How does a binder grip a surface where greasy and polar side chains sit side by side? This site on a cupin-superfamily mannose-6-phosphate isomerase from Bacillota is built mostly of strands and loops, and it mixes isoleucines with amides and charged groups. Covering the hydrocarbon is generally favorable, but any polar group buried along with it needs a partner to replace the water it loses.

The target sequence: MNRMSDITDCGPEPFVVNIDKVTKQNQNYRTTLWTGKHLQLTLMSIPSGGDIGLEMHPDVDQFIRVEDGVGIVQMGSSKDKLDYQRNVDSQYAIFVPAGTWHNVINIGNRPLKVYTIYAPPHHPKGTVHATKQAAQKSHD

The starting binder, a nanobody: EVQLVESGGGLVQPGRSLTLSCAASGFTVSKYVMGWYRQAPGKQRELVAAILNEATGYADSVKGRFTISRDNAKNSIYLQMNSLRPEDTALYYCAALFPDEGKTYWGQGTQVTVSS

Backbone model:
């Protein structure tokens, strides 16, 4: 079955979209949807049992919204001290301040569909990672 | 090799309690997301409860009735099921999530049947 829809980064032009629909339609691990001067929105689809990956952005605030699926979010002051942990599902918002170690793990039986806003932009405009492995091999 | 062995299923009357156990080998349960999932005939497998470190999560249908716990010394997780209902009837699976591999390991399942 072929389920690829082409989602193209429409930034920095004015743009209006049903974010719930495009987030749920996205099949890529990560794809940028709109990259501007001050913020960037990406879509993510995380397979069952997968995760976003433990990371920290020293000068980027990050917002993550869950549109479908069930996850556990972890945040903390170091990669070894992730003592802020919460369950999330549809309609949950996650605020990750700059300098905060974080991860989101898909604990459900279907893909975890999220969108992420980075402020300022973090990935090159037009970035597409089909899988987490592709994202790990990329320098973006 | 990763192995998960569930036990504790059975036939129980509505309103009663049951405790499921899952013994793990080949990895340390405290380092991974561990969970209980269930599948009724003709339905998709669904999350029941999950645990990672101190965080636990539950499906809405079982909140307040089911409790997941972990015993690191026995490398095991448990599901305490209280106030059981006929709709809890299902094959219950223990699972371990390995996100770096993009993989979930499953046990063989243990049957829970809630019937008068």
């Amino acid at each position: 079955m072929n389920r690829m829809s082409d989602i193209t980064d429409c930034g920095p032009e004015p743009f209006v979209v049903n974010i719930d629909k495009v987030t749920k339609q996205n099949q890529n691990y990560r794809t940028t949807l709109w990259t501007g001067k001050h913020l960037q929105l990406t879509l993510m689809s995380i397979p069952s049992g997968g995760d976003i990956g433990l990371e920290m952005h020293p000068d980027v605030d990050q917002f993550i919204r869950v549109e479908d699926g069930v996850g556990i979010v972890q945040m903390g002051s170091s990669k070894d001290k992730l003592d802020y942990q919460r369950n999330v599902d549809s309609q949950y918002a996650i605020f990750v301040p700059a300098g905060t170690w974080h991860n989101v793990i898909n604990i459900g039986n279907r893909p975890l569909k999220v969108y992420t806003i980075y402020a300022p932009p973090h990935h090159p405009k037009g970035t597409v990672h089909a899988t987490k492995q592709a994202a790990q091999k990329s320098h973006d | 090799e990763v192995q998960l062995v569930e036990s504790g299923g059975g036939l129980v009357q509505p309103g009663r309690s049951l405790t499921l156990s899952c013994a793990a080998s080949g990895f340390t349960v405290s380092k991974y997301v561990m969970g209980w999932y269930r599948q009724a005939p003709g339905k998709q497998r669904e999350l029941v409860a999950a645990i990672l470190n101190e965080a636990t999560g539950y499906a809405d249908s079982v909140k307040g009735r089911f409790t997941i716990s972990r015993d690191n010394a026995k490398n095991s997780i448990y599901l305490q099921m209280n106030s059981l209902r006929p709709e809890d009837t299902a094959l219950y699976y223990c699972a371990a999530l390995f996100p770096d591999e993009g993989k979930t390991y499953w046990g063989q399942g243990t049957q829970v049947t809630v019937s008068s």

Residues are numbered sequentially along each chain, not by an antibody scheme. All structures and binding effects here come from computation, and none has been measured. Each mutant is made from the current lead, initially the starting nanobody, and compared with it.

What does T104Q do in the binder's CDR3? The starting nanobody cannot be placed reliably on the target, so T104 has no assignable contacts.

Prediction: The mutant comes out behind, and T104 stays. With the longer amide side chain the placement is still uncertain, leaving no contacts to explain the loss.

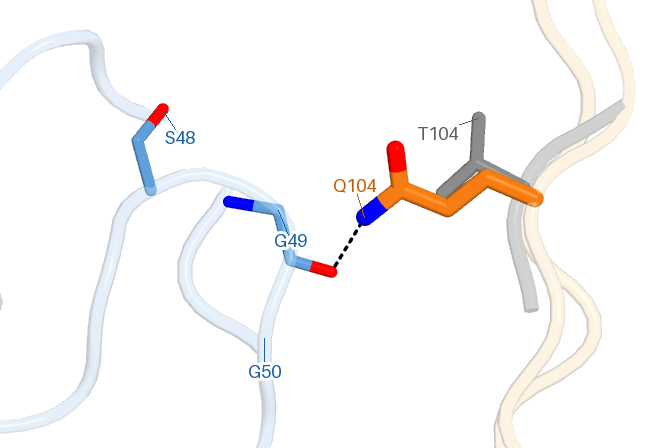
T104Q is overlaid near target S48, G49 and G50, with the old side chain gray, the new one orange and target residues blue. Dashes in these pictures mark polar contacts in a single prediction; the description keeps to bonds found in a majority of the models.

Binder V33, in CDR1, likewise has no defined partners. What follows from trimming it with V33A?

Prediction: Predicted binding is weaker, so valine is kept. This mutant has no dependable pose either, and a loss of useful hydrophobic surface is only a guess.

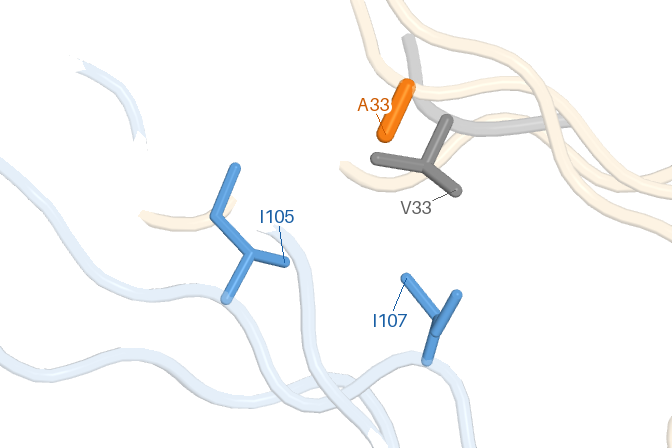
V33A is shown beside target I105 and I107.

G57N adds an amide side chain to CDR2, at a glycine whose position on the target is unresolved. How does it fare?

Prediction: G57N is predicted to boost binding and gives the new lead. The nanobody now takes a defined pose, in which N57 hydrogen-bonds to target N87 and lies against both that residue and target I107. An amide probably suits this border between polar and nonpolar surface, and replacing glycine may also steady the backbone.

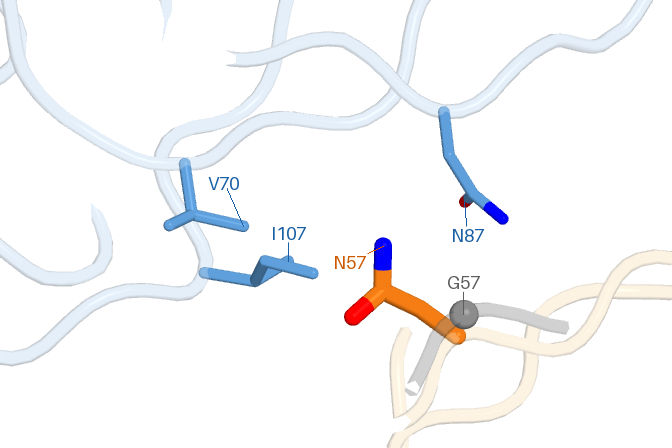
G57N is shown with target V70, N87 and I107.

In the current lead, binder L52 rests on target I72 and Q74, and its backbone hydrogen-bonds to Q85. In CDR3, F98 grazes target G49, while P99 sits against target G50 and D51. What is the effect of L52F/F98Y/P99R?

Prediction: This mutant falls far behind and is set aside. It no longer has a reliable pose. Every replacement is larger, so crowding is plausible, but no single substitution can be blamed.

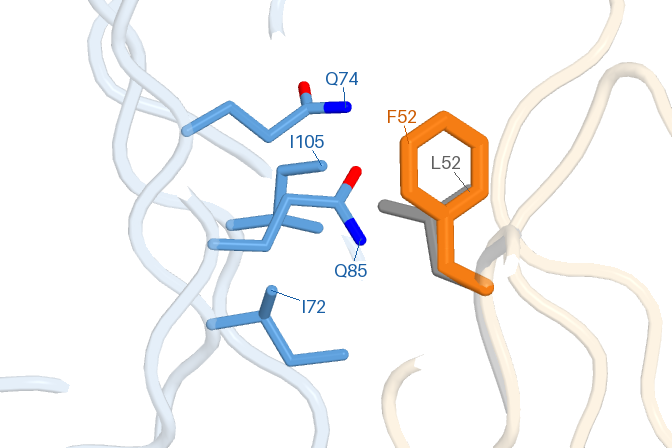
L52F is superimposed on the earlier pose among target I72, Q74, Q85 and I105.

What about V33Y/L52I/P99H? Binder V33 touches target I72 and I105, binder L52 meets target I72, Q74 and Q85, and binder P99 lies on target G50 and D51.

Prediction: Predicted binding is much weaker, and the lead is unchanged. No clear placement emerges. The larger rings or the shifted branch point may fit poorly, though their effects cannot be separated.

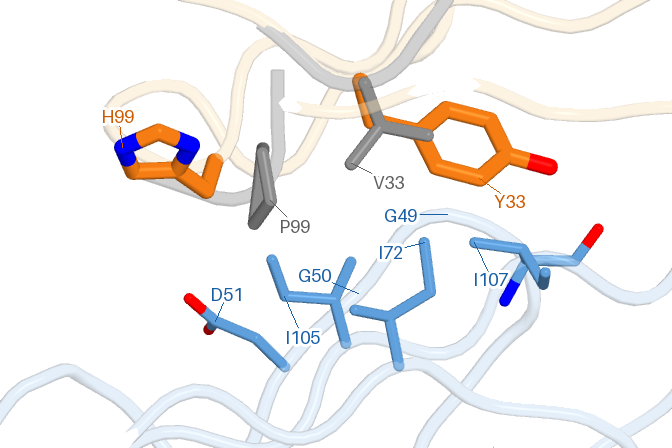
P99H and V33Y are overlaid on the earlier pose near target G49, G50, D51, I72, I105 and I107.

Binder N57 hydrogen-bonds to target N87 and touches target I107. How does N57L, similar in size but nonpolar, compare?

Prediction: It comes out behind, so N57 remains. Leucine contacts target I72 and N87, but its side chain cannot hydrogen-bond, and the bond from binder N53 to target Q85 also disappears. This suggests that polar pairing matters at position 57, beyond simply filling space.

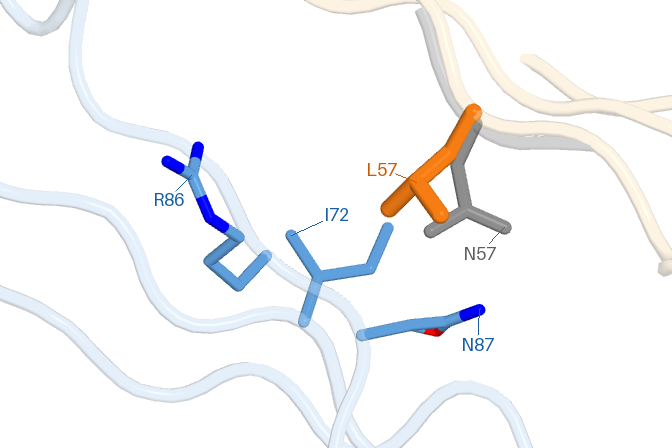
N57L is overlaid beside target I72, R86 and N87.

Binder L52 lies against target I72 and Q74 with a backbone bond to Q85, while binder E54 and F98 only brush target Q85 and G49, respectively. What happens when all three shrink in L52S/E54T/F98I?

Prediction: Predicted binding is stronger, and all three substitutions join G57N in the lead. S52 hydrogen-bonds to target Q85, T54 bonds to that residue's backbone, and I98 has no persistent partner. Binder N53 gains a hydrogen bond to the backbone of target L82, and binder L97 settles on target I105.

Meanwhile, binder V33 leaves target I105, binder P99 leaves target G50, and binder D100 is no longer close to the like-charged target D51. Better polar matching and less repulsion could both contribute, but the gain belongs to the set.

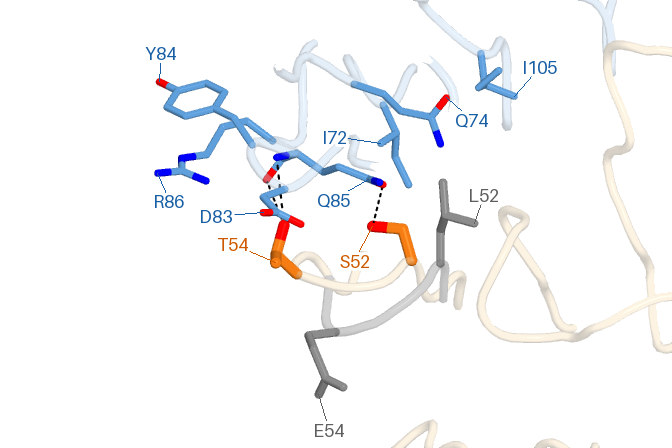
L52S and E54T are shown with target I72, Q74, D83 through R86, and I105.

Binder S52 now hydrogen-bonds to target Q85. What does S52L do, with T54 and I98 left in place?

Prediction: Restoring leucine is predicted to diminish binding sharply, and serine stays. The pose becomes uncertain. Serine's small size and hydroxyl appear important in this background, although leucine allowed a defined pose earlier, so the fit probably depends on the surrounding residues.

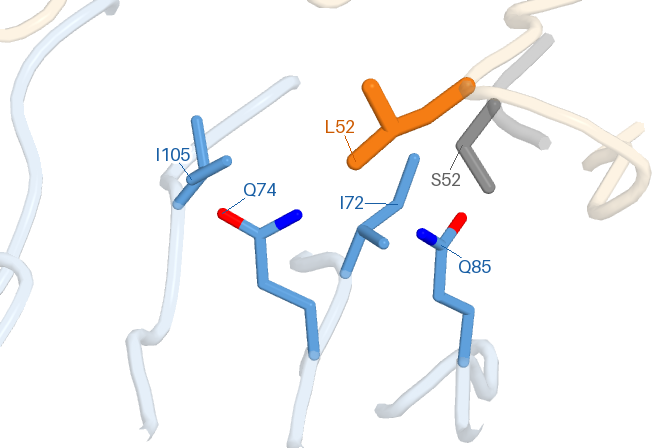
S52L is shown among target I72, Q74, Q85 and I105.

Binder P99 rests against target D51. How does P99D change the picture?

Prediction: The mutant lands far behind, with no trustworthy pose, and proline is retained. Aspartate would bring negative charge toward target D51 while removing the ring that restrains the CDR3 backbone. Either could account for the loss.

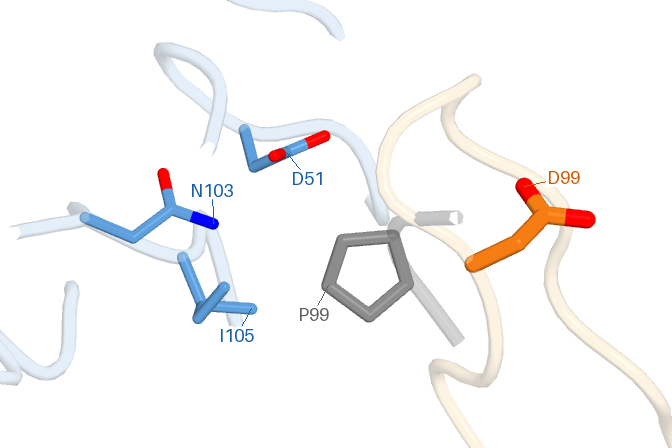
P99D is laid onto the earlier pose near target D51, N103 and I105.

Binder T54 hydrogen-bonds to the backbone of target Q85. What results from T54H, which offers a different polar group?

Prediction: Predicted binding is far weaker, so T54 is kept. The nanobody cannot be positioned with confidence. An imidazole may be too bulky, or wrongly angled, to approach the target backbone as threonine does.

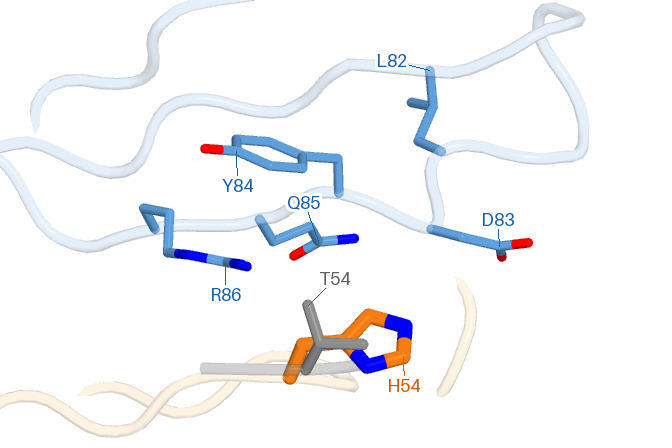
T54H is shown along target residues L82 through R86.

How does T54I/N57G/P99M perform? In the lead, T54 bonds to the backbone of target Q85, N57 engages target N87 and I107, and P99 touches target D51.

Prediction: It comes out well behind, lacks a settled pose and is dropped. The substitutions remove hydrogen-bonding side chains from CDR2 and proline's restraint from CDR3. The result agrees with the earlier preference for asparagine over glycine, without showing how much each change costs.

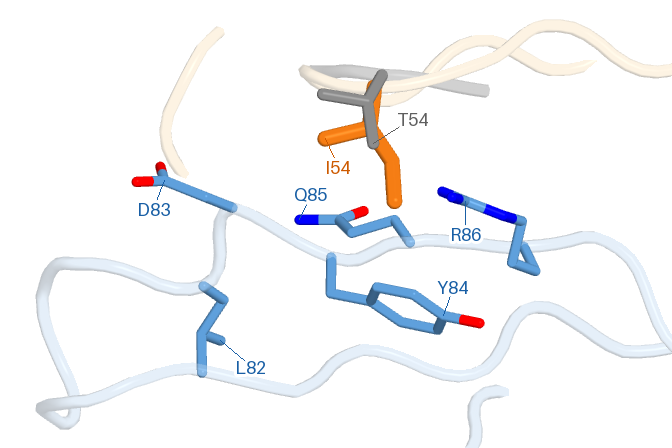
T54I is superimposed on the earlier pose beside target L82 through R86.

Binder N57 pairs with target N87, binder P99 contacts target D51, and binder T104 skims target G49. Where does N57D/P99N/T104D stand?

Prediction: The combination is predicted to diminish binding greatly, and the lead holds. Without a credible pose, the cause is open. Aspartate at 57 loses the amide's hydrogen-bond donor, and the added charges may be costly to bury, but proline is lost too.

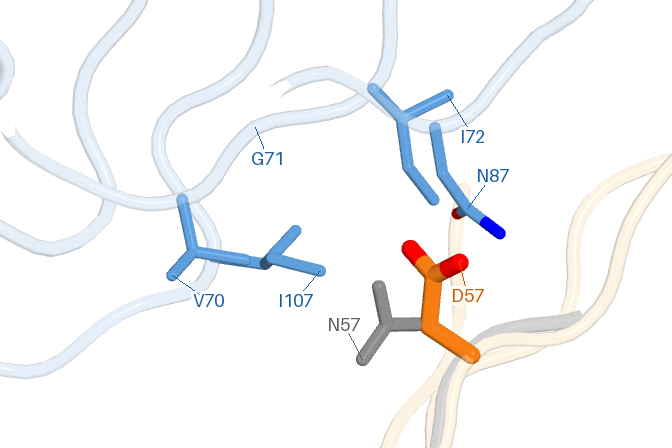
N57D is overlaid on the earlier pose with target V70, G71, I72, N87 and I107.

Binder A55, in CDR2, sits against target R86. What does A55K do?

Prediction: Lysine puts the mutant far behind and is not adopted. The placement is unreliable, but a long, positively charged side chain beside arginine would be expected to cause repulsion or crowding.

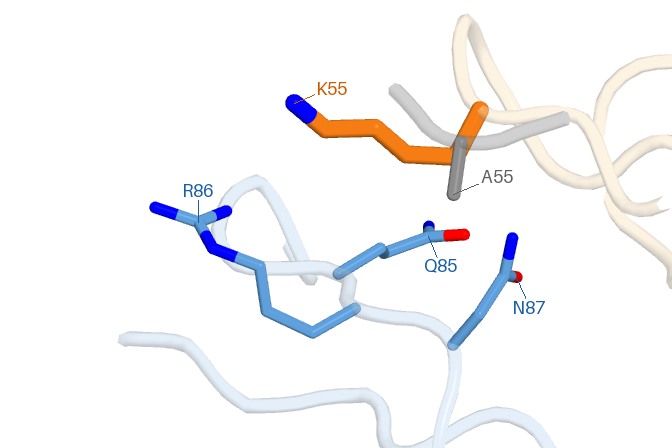
A55K is shown near target Q85, R86 and N87.

And what does A55V do at the same contact with target R86?

Prediction: This mutant comes out ahead and becomes the current lead. V55 touches target Q85 as well as R86, probably by covering the hydrocarbon portions of their side chains without adding charge. The gain comes even though binder N53 loses its hydrogen bonds to target L82 and Q85, and binder T54 loses its bond to the Q85 backbone. Closer packing can apparently outweigh such bonds.

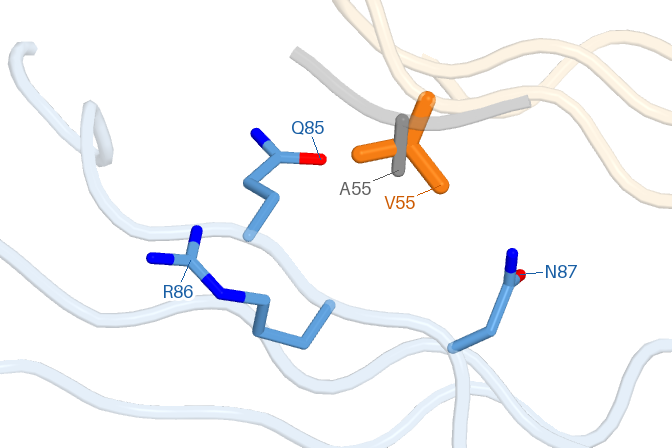
A55V is shown near target Q85, R86 and N87.

With V55 present, binder S52 touches target I72 and hydrogen-bonds to target Q74 and Q85. How does S52L fare in this setting?

Prediction: Predicted binding is again much weaker, the pose is undefined, and S52 stays. Leucine might suit the target isoleucine, but it has no hydroxyl for the glutamines and probably needs more room than this arrangement allows.

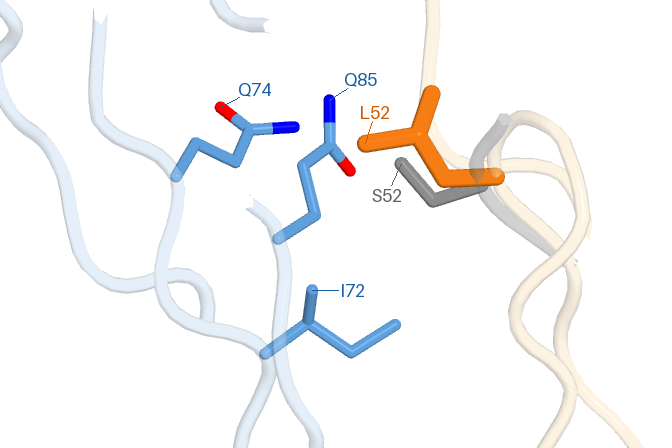
S52L is laid onto the earlier pose among target I72, Q74 and Q85.

Binder S52 meets target I72, Q74 and Q85, and binder L97 covers target G49, I105 and I107. Binder P99 touches target D51 and hydrogen-bonds through its own backbone to target K132. What comes of S52Y/L97M/P99H?

Prediction: The mutant trails by a wide margin and is not kept, although it has a defined pose. Y52 lies against target Q74 and Q85 without serine's hydrogen bonds, M97 keeps target I105 and I107 but not G49, and H99 touches target L54 instead of proline's partners. Binder N57 also loses its bond to target N87. The changes together seem to shift the interface away from its polar pairings.

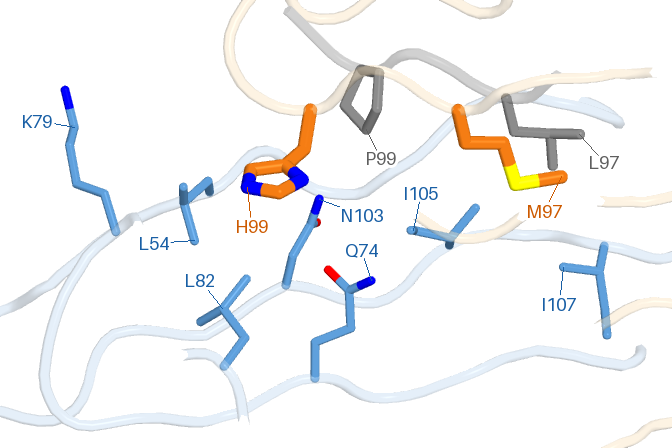
P99H and L97M are shown with target residues including L54, N103, I105 and I107.

What is the effect of P99D on the V55 lead, where proline contacts both target D51 and K132?

Prediction: It is predicted to diminish binding severely, so P99 remains. No convincing pose survives. Any attraction to the target lysine apparently fails to offset repulsion from the target aspartate or the loss of proline's shape.

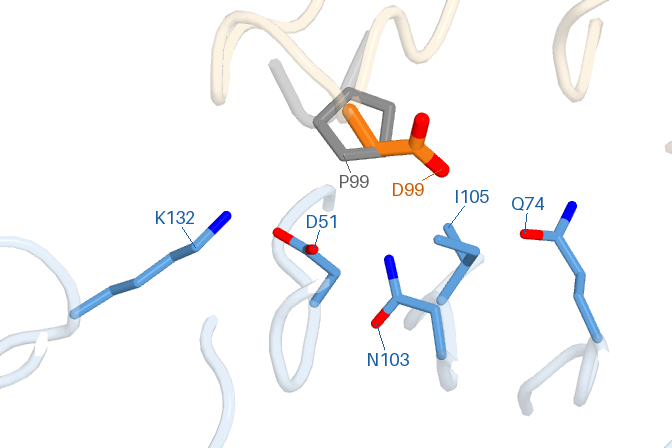
P99D is superimposed on the earlier pose near target D51, Q74, N103, I105 and K132.

The best design overall carries L52S/E54T/A55V/G57N/F98I. It comes out far ahead of the starting nanobody in the prediction, with an interface modelled at moderate confidence.

Its sequence: EVQLVESGGGLVQPGRSLTLSCAASGFTVSKYVMGWYRQAPGKQRELVAAISNTVTNYADSVKGRFTISRDNAKNSIYLQMNSLRPEDTALYYCAALIPDEGKTYWGQGTQVTVSS

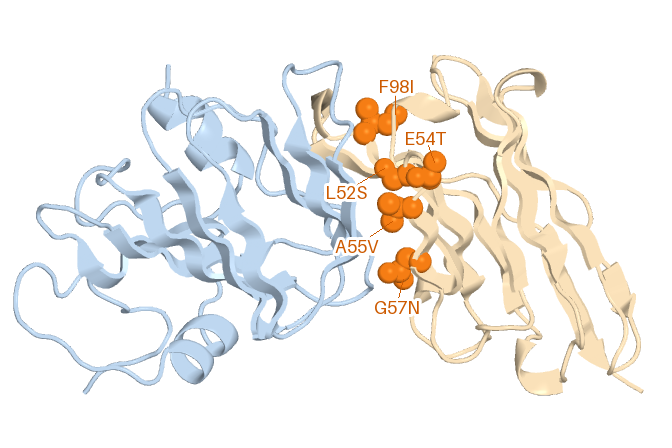
The whole final complex shows the target in pale blue and the binder in pale orange, with side chains that differ from the start as orange spheres.

For this target, the predictions favor a CDR2 with compact side chains matched to the exposed strands. Serine at 52 pairs with target Q74 and Q85, valine at 55 covers target Q85 and R86, and asparagine at 57 bonds to target N87, as does the backbone of binder T56. Threonine is preferred to histidine at 54, though the separate benefits of E54T and F98I are unresolved.

Hydrophobic binder residues cover the target's isoleucines: V33 lies on I72 and I105, L97 on I105 and I107, and framework L47 on I107, whose backbone hydrogen-bonds to framework Y37. In CDR3, proline is favored at 99, next to target D51 and K132.

The predictions argue against trimming binder V33, putting leucine in place of S52 or N57, and setting like charges together, as with lysine at 55 or aspartate at 99. They favor nonpolar cover for the target's isoleucines and small, neutral hydrogen-bonding partners for its amides.